# An antibody Fv against a Klebsiella regulatory protein

The target is a regulatory protein from Klebsiella, possibly a single domain of it. The site was largely helical, with acidic, basic and hydrophobic patches.

Target sequence: MAKTDEVVSAKMIPVVQGIVDWIEAHIFDTLSVSAIAKKSGYSHWYFQRQFAMVTGCTLASYVSRRKMTIATIYLTQTQASIQSISQCLGYEGQAAFCRTFHRHFGMSPTRYRRDTPGKESNLHIPCGWG

Starting Fv: VH: QVQLVQSGAEVKKPGESVKVSCKASGYSLTFLYIHWVRQAPGQGLEWMGWIFPGDGETQYNEKFKGRVTITADKSTSTAYMELSSLRSEDTAVYYCARDRLLTLYWGQGTTVTVSS VL: DIQMTQSPSSLSASVGDRVTITCKASQNKLPLVAWYQQKPGKAPKLLISSISILQSGVPSRFSGSGSGTDFTLTISSLQPEDFATYFCQQRYKTTLTFGQGTKVEIK

Predicted complex (target, then binder):
Amino acid sequence: MAKTDEVVSAKMIPVVQGIVDWIEAHIFDTLSVSAIAKKSGYSHWYFQRQFAMVTGCTLASYVSRRKMTIATIYLTQTQASIQSISQCLGYEGQAAFCRTFHRHFGMSPTRYRRDTPGKESNLHIPCGWG
Amino acid sequence: QVQLVQSGAEVKKPGESVKVSCKASGYSLTFLYIHWVRQAPGQGLEWMGWIFPGDGETQYNEKFKGRVTITADKSTSTAYMELSSLRSEDTAVYYCARDRLLTLYWGQGTTVTVSS
Amino acid sequence: DIQMTQSPSSLSASVGDRVTITCKASQNKLPLVAWYQQKPGKAPKLLISSISILQSGVPSRFSGSGSGTDFTLTISSLQPEDFATYFCQQRYKTTLTFGQGTKVEIK
């Protein structure tokens, strides 16, 4: 486990960018932090540390925030059921999806849909990545 | 931004193969998630497949599976698409495109003409 | 695989007209839908991503929306530079599928 305050390696910027692109292409899958880190070719702990330093958020947080942003698009721009949205985003069940959604937005997906009809969704990128 | 520069136009005969290149400038290709898409004259866009050059993982449109091979050379920052057993129907512009944050950034296209 | 059926295949319109183009997904699997503009001899240009997200530098007269399996691109007031072919693109898992295109021509 890395215990040092490592600086961002310039070599890691394109690596992290590429892994972000891979995450986005697979955002509808069940994604594990370990599987994502494996794609980098670096150790699990080193990659996660570099990811956080480059992006400003943990790998796990990045994935969940991206899935939740897409969820808000489906909630506001479609009539899809909560179950369909959770399945689409790779959650094992609606309950896990709803817990994660509530953690990010402070309310259930059903309430979010009711209270934000017609509001345009923003694709939230949690770090300063263009 | 990463720029994608493709190889020049090609003229081929039926039964031959073509290999189109796509060079990324300014960044290592290793972690550029790259799609290949073609467009026949007067027709729509047709997705052929993708590669993630970091580990070489690919996925192909089933229509082309068996005839298409997508590869990458990390040392030259170049991706390749090879289409074998060419037919006149394969006459098209072939594009590579980087997939970034749900957005495709396209190369300039490579015209491949298959004629007897 | 999700098929995208785009309509109309072509339309004639005048500058200032409101233009609406629709893509219908063959299955309700919640694809992320994007819209592209393409002019002859050019690569496609992204206008709208993720159903409704307007891309930087794209005029606000372009908008996107979805309803069920129907996804719509709207040009509120057609301009001379908007005569082009438009494609929808769906993203489901790691695969991409494109609509067959809508050619917008001068009436």

All structures and binding changes here were predicted by a computational model, not observed. Each variant was compared with the parent sequence, the best design up to that point. Numbering runs sequentially along each chain, and residues without a heavy-chain or light-chain label belong to the target.

## The acidic residues and the K39 edge

The first variant combined heavy-chain L102N with light-chain P31Y and K93W. Heavy-chain L102 had grazed E24, light-chain P31 had grazed Y74, and light-chain K93 had formed a salt bridge with D29. As a variant of the parent sequence, this was a weaker predicted binder. No reliable pose emerged, so the lost charge pair was only one possible cause.

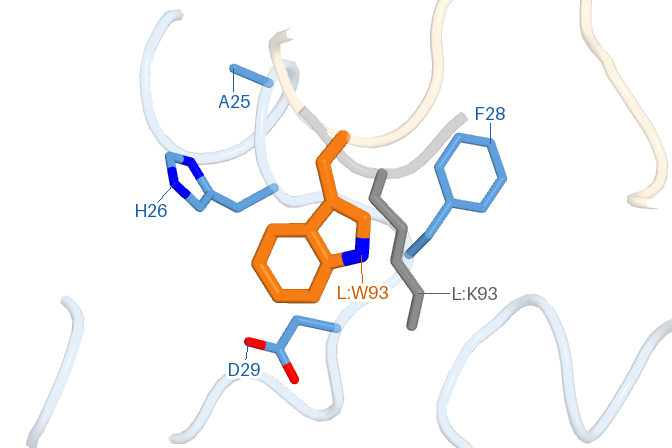
Light-chain K93W near target H26 and D29, with the old side chain gray, the new one orange and target residues blue. Here and below, any dashes link polar atoms that lie close in one sampled model; the description keeps to bonds found in a majority of the models.

Heavy-chain R100D came with light-chain R91S. The former arginine had made a salt bridge with D21, while the latter had brushed F28. Under these mutations, predicted affinity moved downward. The pose was again uncertain, though an aspartate facing D21 would plausibly be repelled.

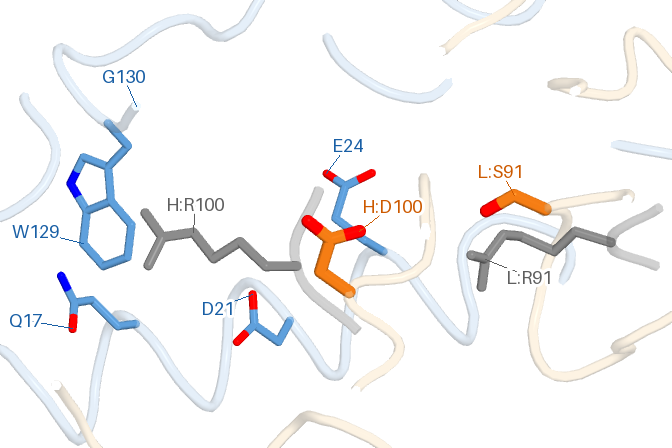
Heavy-chain R100D and light-chain R91S, laid onto the earlier pose, with target D21 and E24.

Heavy-chain G54R changed a residue with no steady contact, and light-chain T94R one that had rested on H26. In two words, the prediction was much better, and both were kept. Heavy-chain R54 lay along K39, S40 and G41 and hydrogen-bonded to the K39 backbone. Light-chain R94 retained H26 and added a salt bridge with D29. The longer side chains probably reached previously unused partners, though their contributions could not be separated.

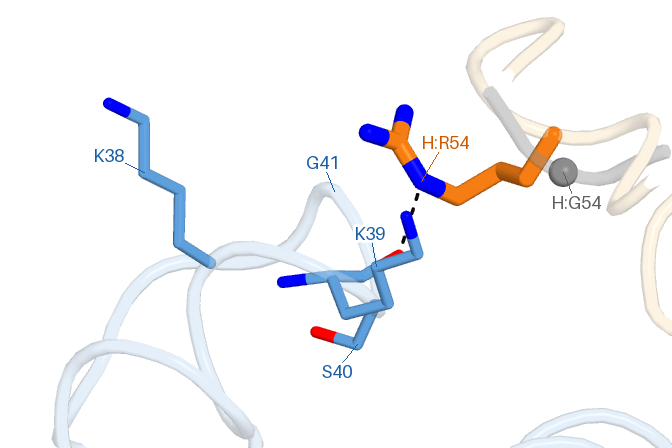
Heavy-chain G54R beside target K38, K39, S40 and G41.

## The central helix and its flanks

Heavy-chain Y33I, L101R and L102A were made together. The tyrosine had covered W22, A25 and H26. Heavy-chain L101 had touched G130 and made a backbone hydrogen bond to D21, and heavy-chain L102 had packed against E24. Where these mutations were made, predicted affinity climbed, and all three were carried forward. The isoleucine retained W22 and the alanine E24. The arginine kept the backbone bond, packed on V20 and formed a salt bridge with D21, so added positive charge may have helped.

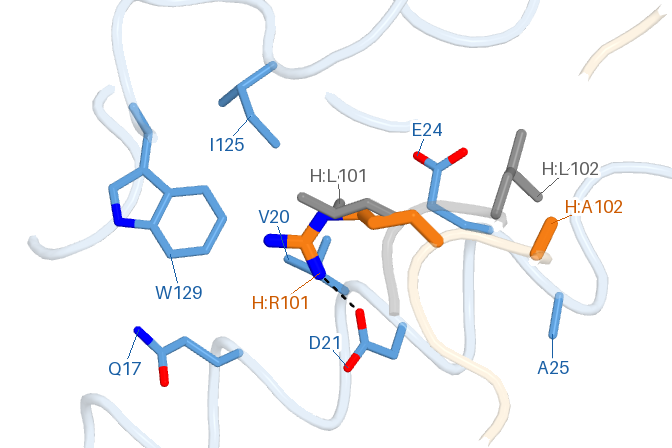
Heavy-chain L101R and L102A near target V20, D21 and E24.

Light-chain S50M and R91M replaced a serine that had skimmed I73 and L123 and an arginine that had skimmed A25. The model's verdict was that they made the Fv bind worse. The methionines packed on I73 and on A25 and F28, respectively, but heavy-chain R101 lost V20 and its D21 salt bridge. The extra hydrophobic contact apparently did not repay that disturbance.

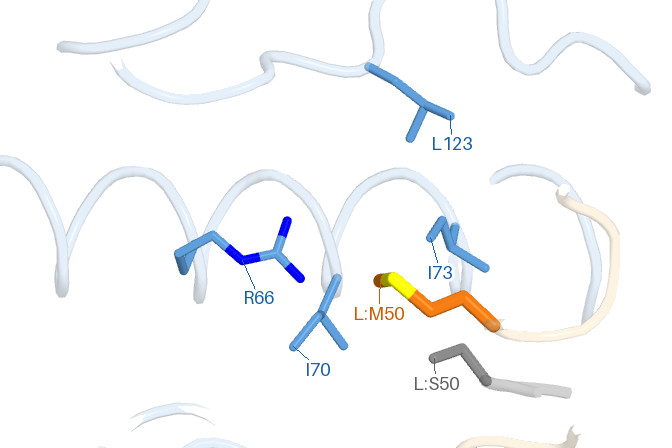
Light-chain S50M near target I70, I73 and L123.

Heavy-chain I33P was paired with light-chain S52D. The isoleucine had packed on W22, and the serine had only grazed Q77. Relative to the parent sequence, this variant was a far weaker predicted binder. The proline contacted D21 instead, the aspartate gained nothing, and heavy-chain R54 and R100 lost packing. Proline restricts the backbone and may have distorted the loop.

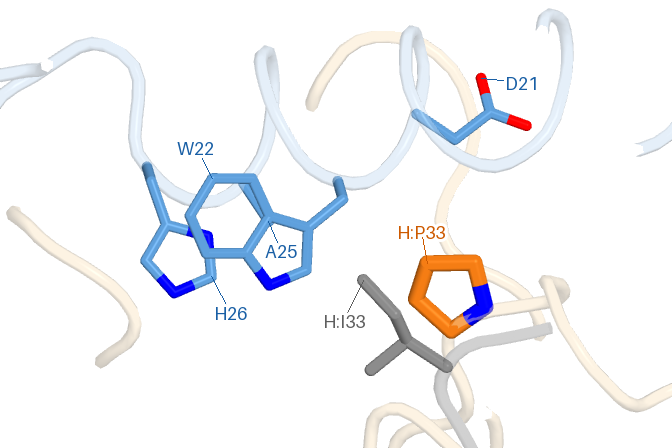
Heavy-chain I33P near target D21 and W22.

Heavy-chain F31L and E57I came with light-chain L32A. The phenylalanine had covered V15, I19 and S40, the glutamate had paired with K39, and the leucine had touched F28 and I70. Under this combination, computed affinity fell steeply. Heavy-chain L31 kept only V15, light-chain A32 kept only F28, and the isoleucine could not form a salt bridge. Reduced packing and lost charge pairing could both have contributed.

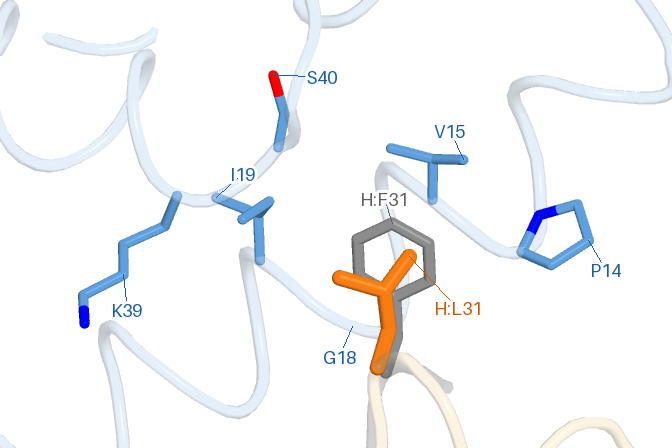
Heavy-chain F31L near target V15, I19 and S40.

Heavy-chain I33V, R54G and D99P altered, respectively, a contact with W22, the contacts along K39 to G41, and a faint touch on D21 and A25. Summed up, the prediction was much worse. No dependable pose was found. Removing the arginine was a plausible cause, but so was placing proline in CDR-H3.

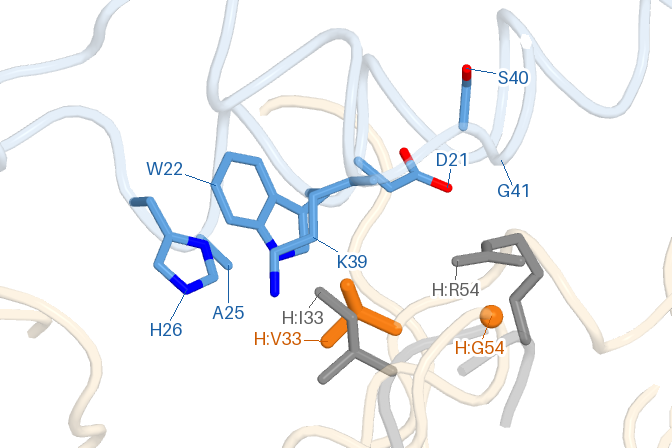
Heavy-chain I33V and R54G with target W22, K39, S40 and G41.

Heavy-chain R54W and R101K joined light-chain N28D. The first arginine had lain along K39 to G41, the second had engaged V20 and D21, and the asparagine had lacked a steady partner. Where these were made, modelled affinity slipped. The tryptophan kept the K39 backbone bond but packed only on S40. The lysine kept its backbone bond and touched W129, yet lost V20 and the D21 salt bridge, and heavy-chain R98 lost its D21 bridge too. The aspartate found no partner. Lysine evidently did not reproduce arginine's geometry here, despite sharing its charge.

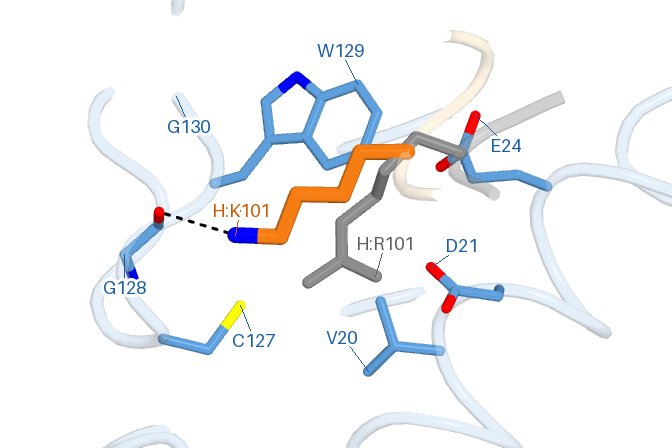
Heavy-chain R101K near target V20, D21 and W129.

## The light-chain rim and the W22 face

Light-chain S52H and R94K replaced a serine grazing Q77 and an arginine that had packed on H26 and paired with D29. The pair was predicted to make the Fv bind better, and both entered the parent sequence. The histidine packed on Q77 and hydrogen-bonded to E120. The lysine retained H26 without the salt bridge, suggesting that this bridge was dispensable. Neither mutation was tested alone.

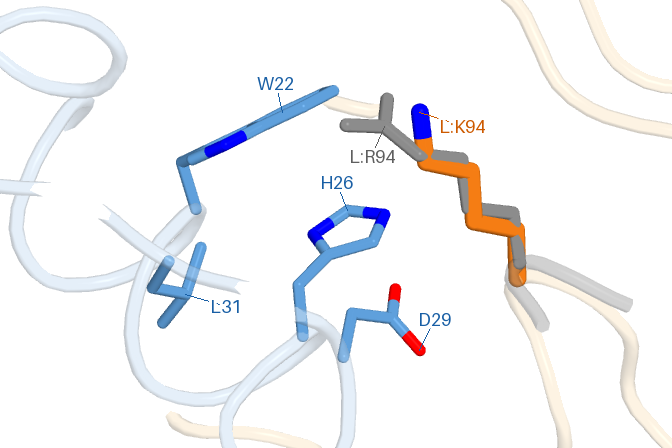
Light-chain R94K near target H26 and D29.

Heavy-chain F52T and R100S shortened residues that had packed on W22 and K39, and on D21, respectively. This variant was a much weaker binder in the model. Both new side chains hardly reached those partners, while heavy-chain W50 and R54 also lost packing. The larger residues had probably supported their neighbours as well as covering the target.

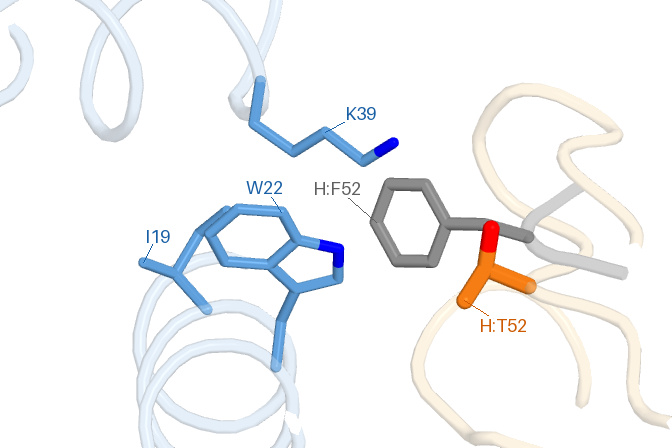
Heavy-chain F52T near target W22 and K39.

Heavy-chain E57P accompanied light-chain L30Q. The glutamate had paired with K39. The leucine had nestled among Y74, A80, S84, I85 and C88, with a backbone hydrogen bond to Y74. Under these mutations, expected affinity dropped sharply. The proline made no steady contact, and the glutamine packed on F28 instead. A polar amide likely suited that mostly hydrophobic pocket poorly, although the salt bridge was lost at the same time.

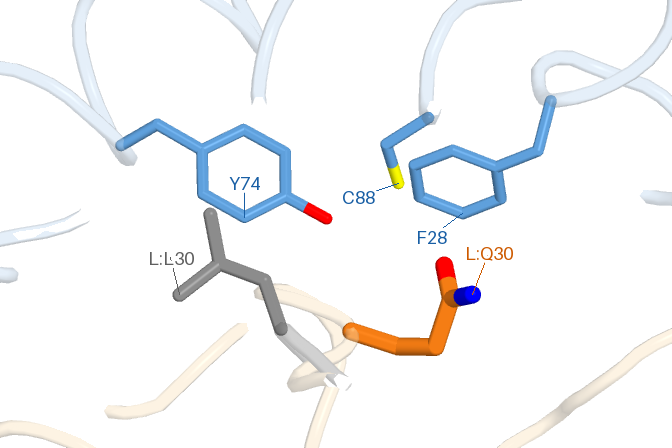
Light-chain L30Q, with the old binder laid onto the new pose, near target F28, Y74 and C88.

## Around S40 and D21

Heavy-chain R54E and R98K came with light-chain R91N. Heavy-chain R54 had packed along K39 to G41 and bonded to the K38 and K39 backbone, heavy-chain R98 had paired with D21, and light-chain R91 had brushed A25. In short, the prediction was far worse. The glutamate barely reached the target, the lysine lost D21, and the asparagine remained marginal. Glutamate cannot donate side-chain hydrogen bonds to backbone carbonyls, which may have outweighed any attraction to the target's lysines.

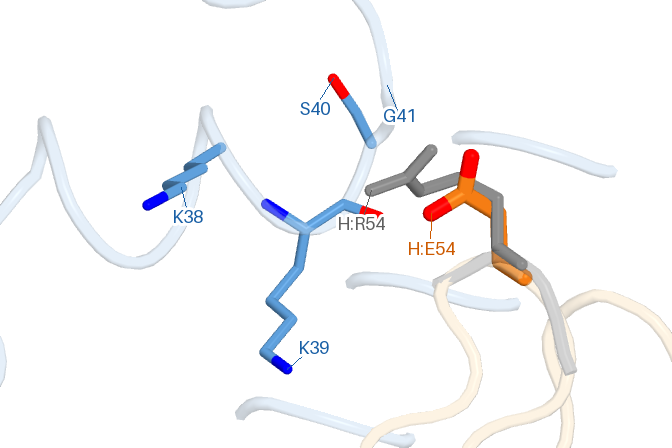
Heavy-chain R54E beside target K38, K39, S40 and G41.

Heavy-chain F31Y was combined with light-chain H52S. The phenylalanine had covered V15, I19 and S40, and the histidine had engaged Q77 and E120. Where these were made, predicted affinity was roughly preserved, and the parent sequence stayed unchanged. The tyrosine lost I19 but hydrogen-bonded to the S40 backbone, while the serine kept Q77 without E120. Either both changes were minor or they offset each other.

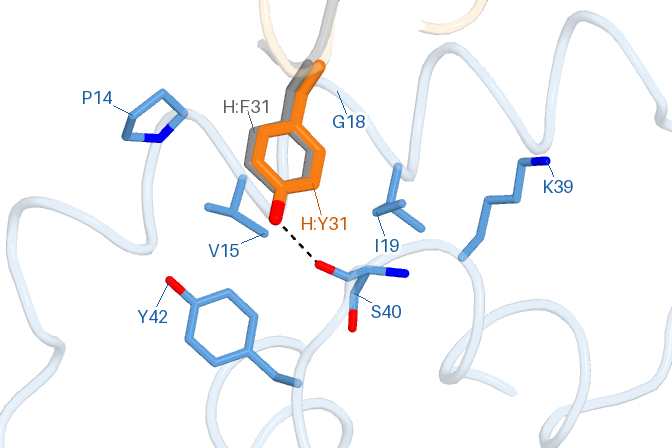
Heavy-chain F31Y near target V15, I19 and S40.

## What the target wants

The best design carried heavy-chain Y33I, G54R, L101R and L102A with light-chain S52H and T94K. It was predicted to bind far better than the start, with a confidently modelled interface.

Final Fv: VH: QVQLVQSGAEVKKPGESVKVSCKASGYSLTFLIIHWVRQAPGQGLEWMGWIFPRDGETQYNEKFKGRVTITADKSTSTAYMELSSLRSEDTAVYYCARDRRATLYWGQGTTVTVSS VL: DIQMTQSPSSLSASVGDRVTITCKASQNKLPLVAWYQQKPGKAPKLLISSIHILQSGVPSRFSGSGSGTDFTLTISSLQPEDFATYFCQQRYKKTLTFGQGTKVEIK

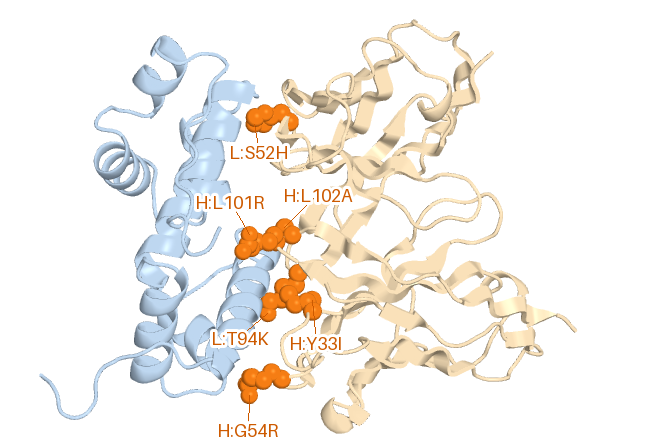
The final complex, with the target pale blue, the binder pale orange and side chains that differ from the start as orange spheres.

Because mutations came in groups, preferences at single positions remain inferences. The predictions favored arginines at heavy-chain 98, 100 and 101 around D21. At K39, they favored acidic heavy-chain 55 and 57, with arginine at heavy-chain 54 reaching the target backbone.

They also favored aromatics at heavy-chain 31, against V15 and S40, and at heavy-chain 50 and 52, against W22, with isoleucine alongside at heavy-chain 33. Leucines suited light-chain 30, in the Y74 pocket, and light-chain 32, against F28 and I70. Light-chain 52 accepted histidine or serine, and light-chain 94 arginine or lysine.

The predictions argued against shrinking the main packing residues, making light-chain 30 polar, placing acid opposite D21, swapping the D21-facing arginines for lysine, or introducing proline into the heavy-chain loops.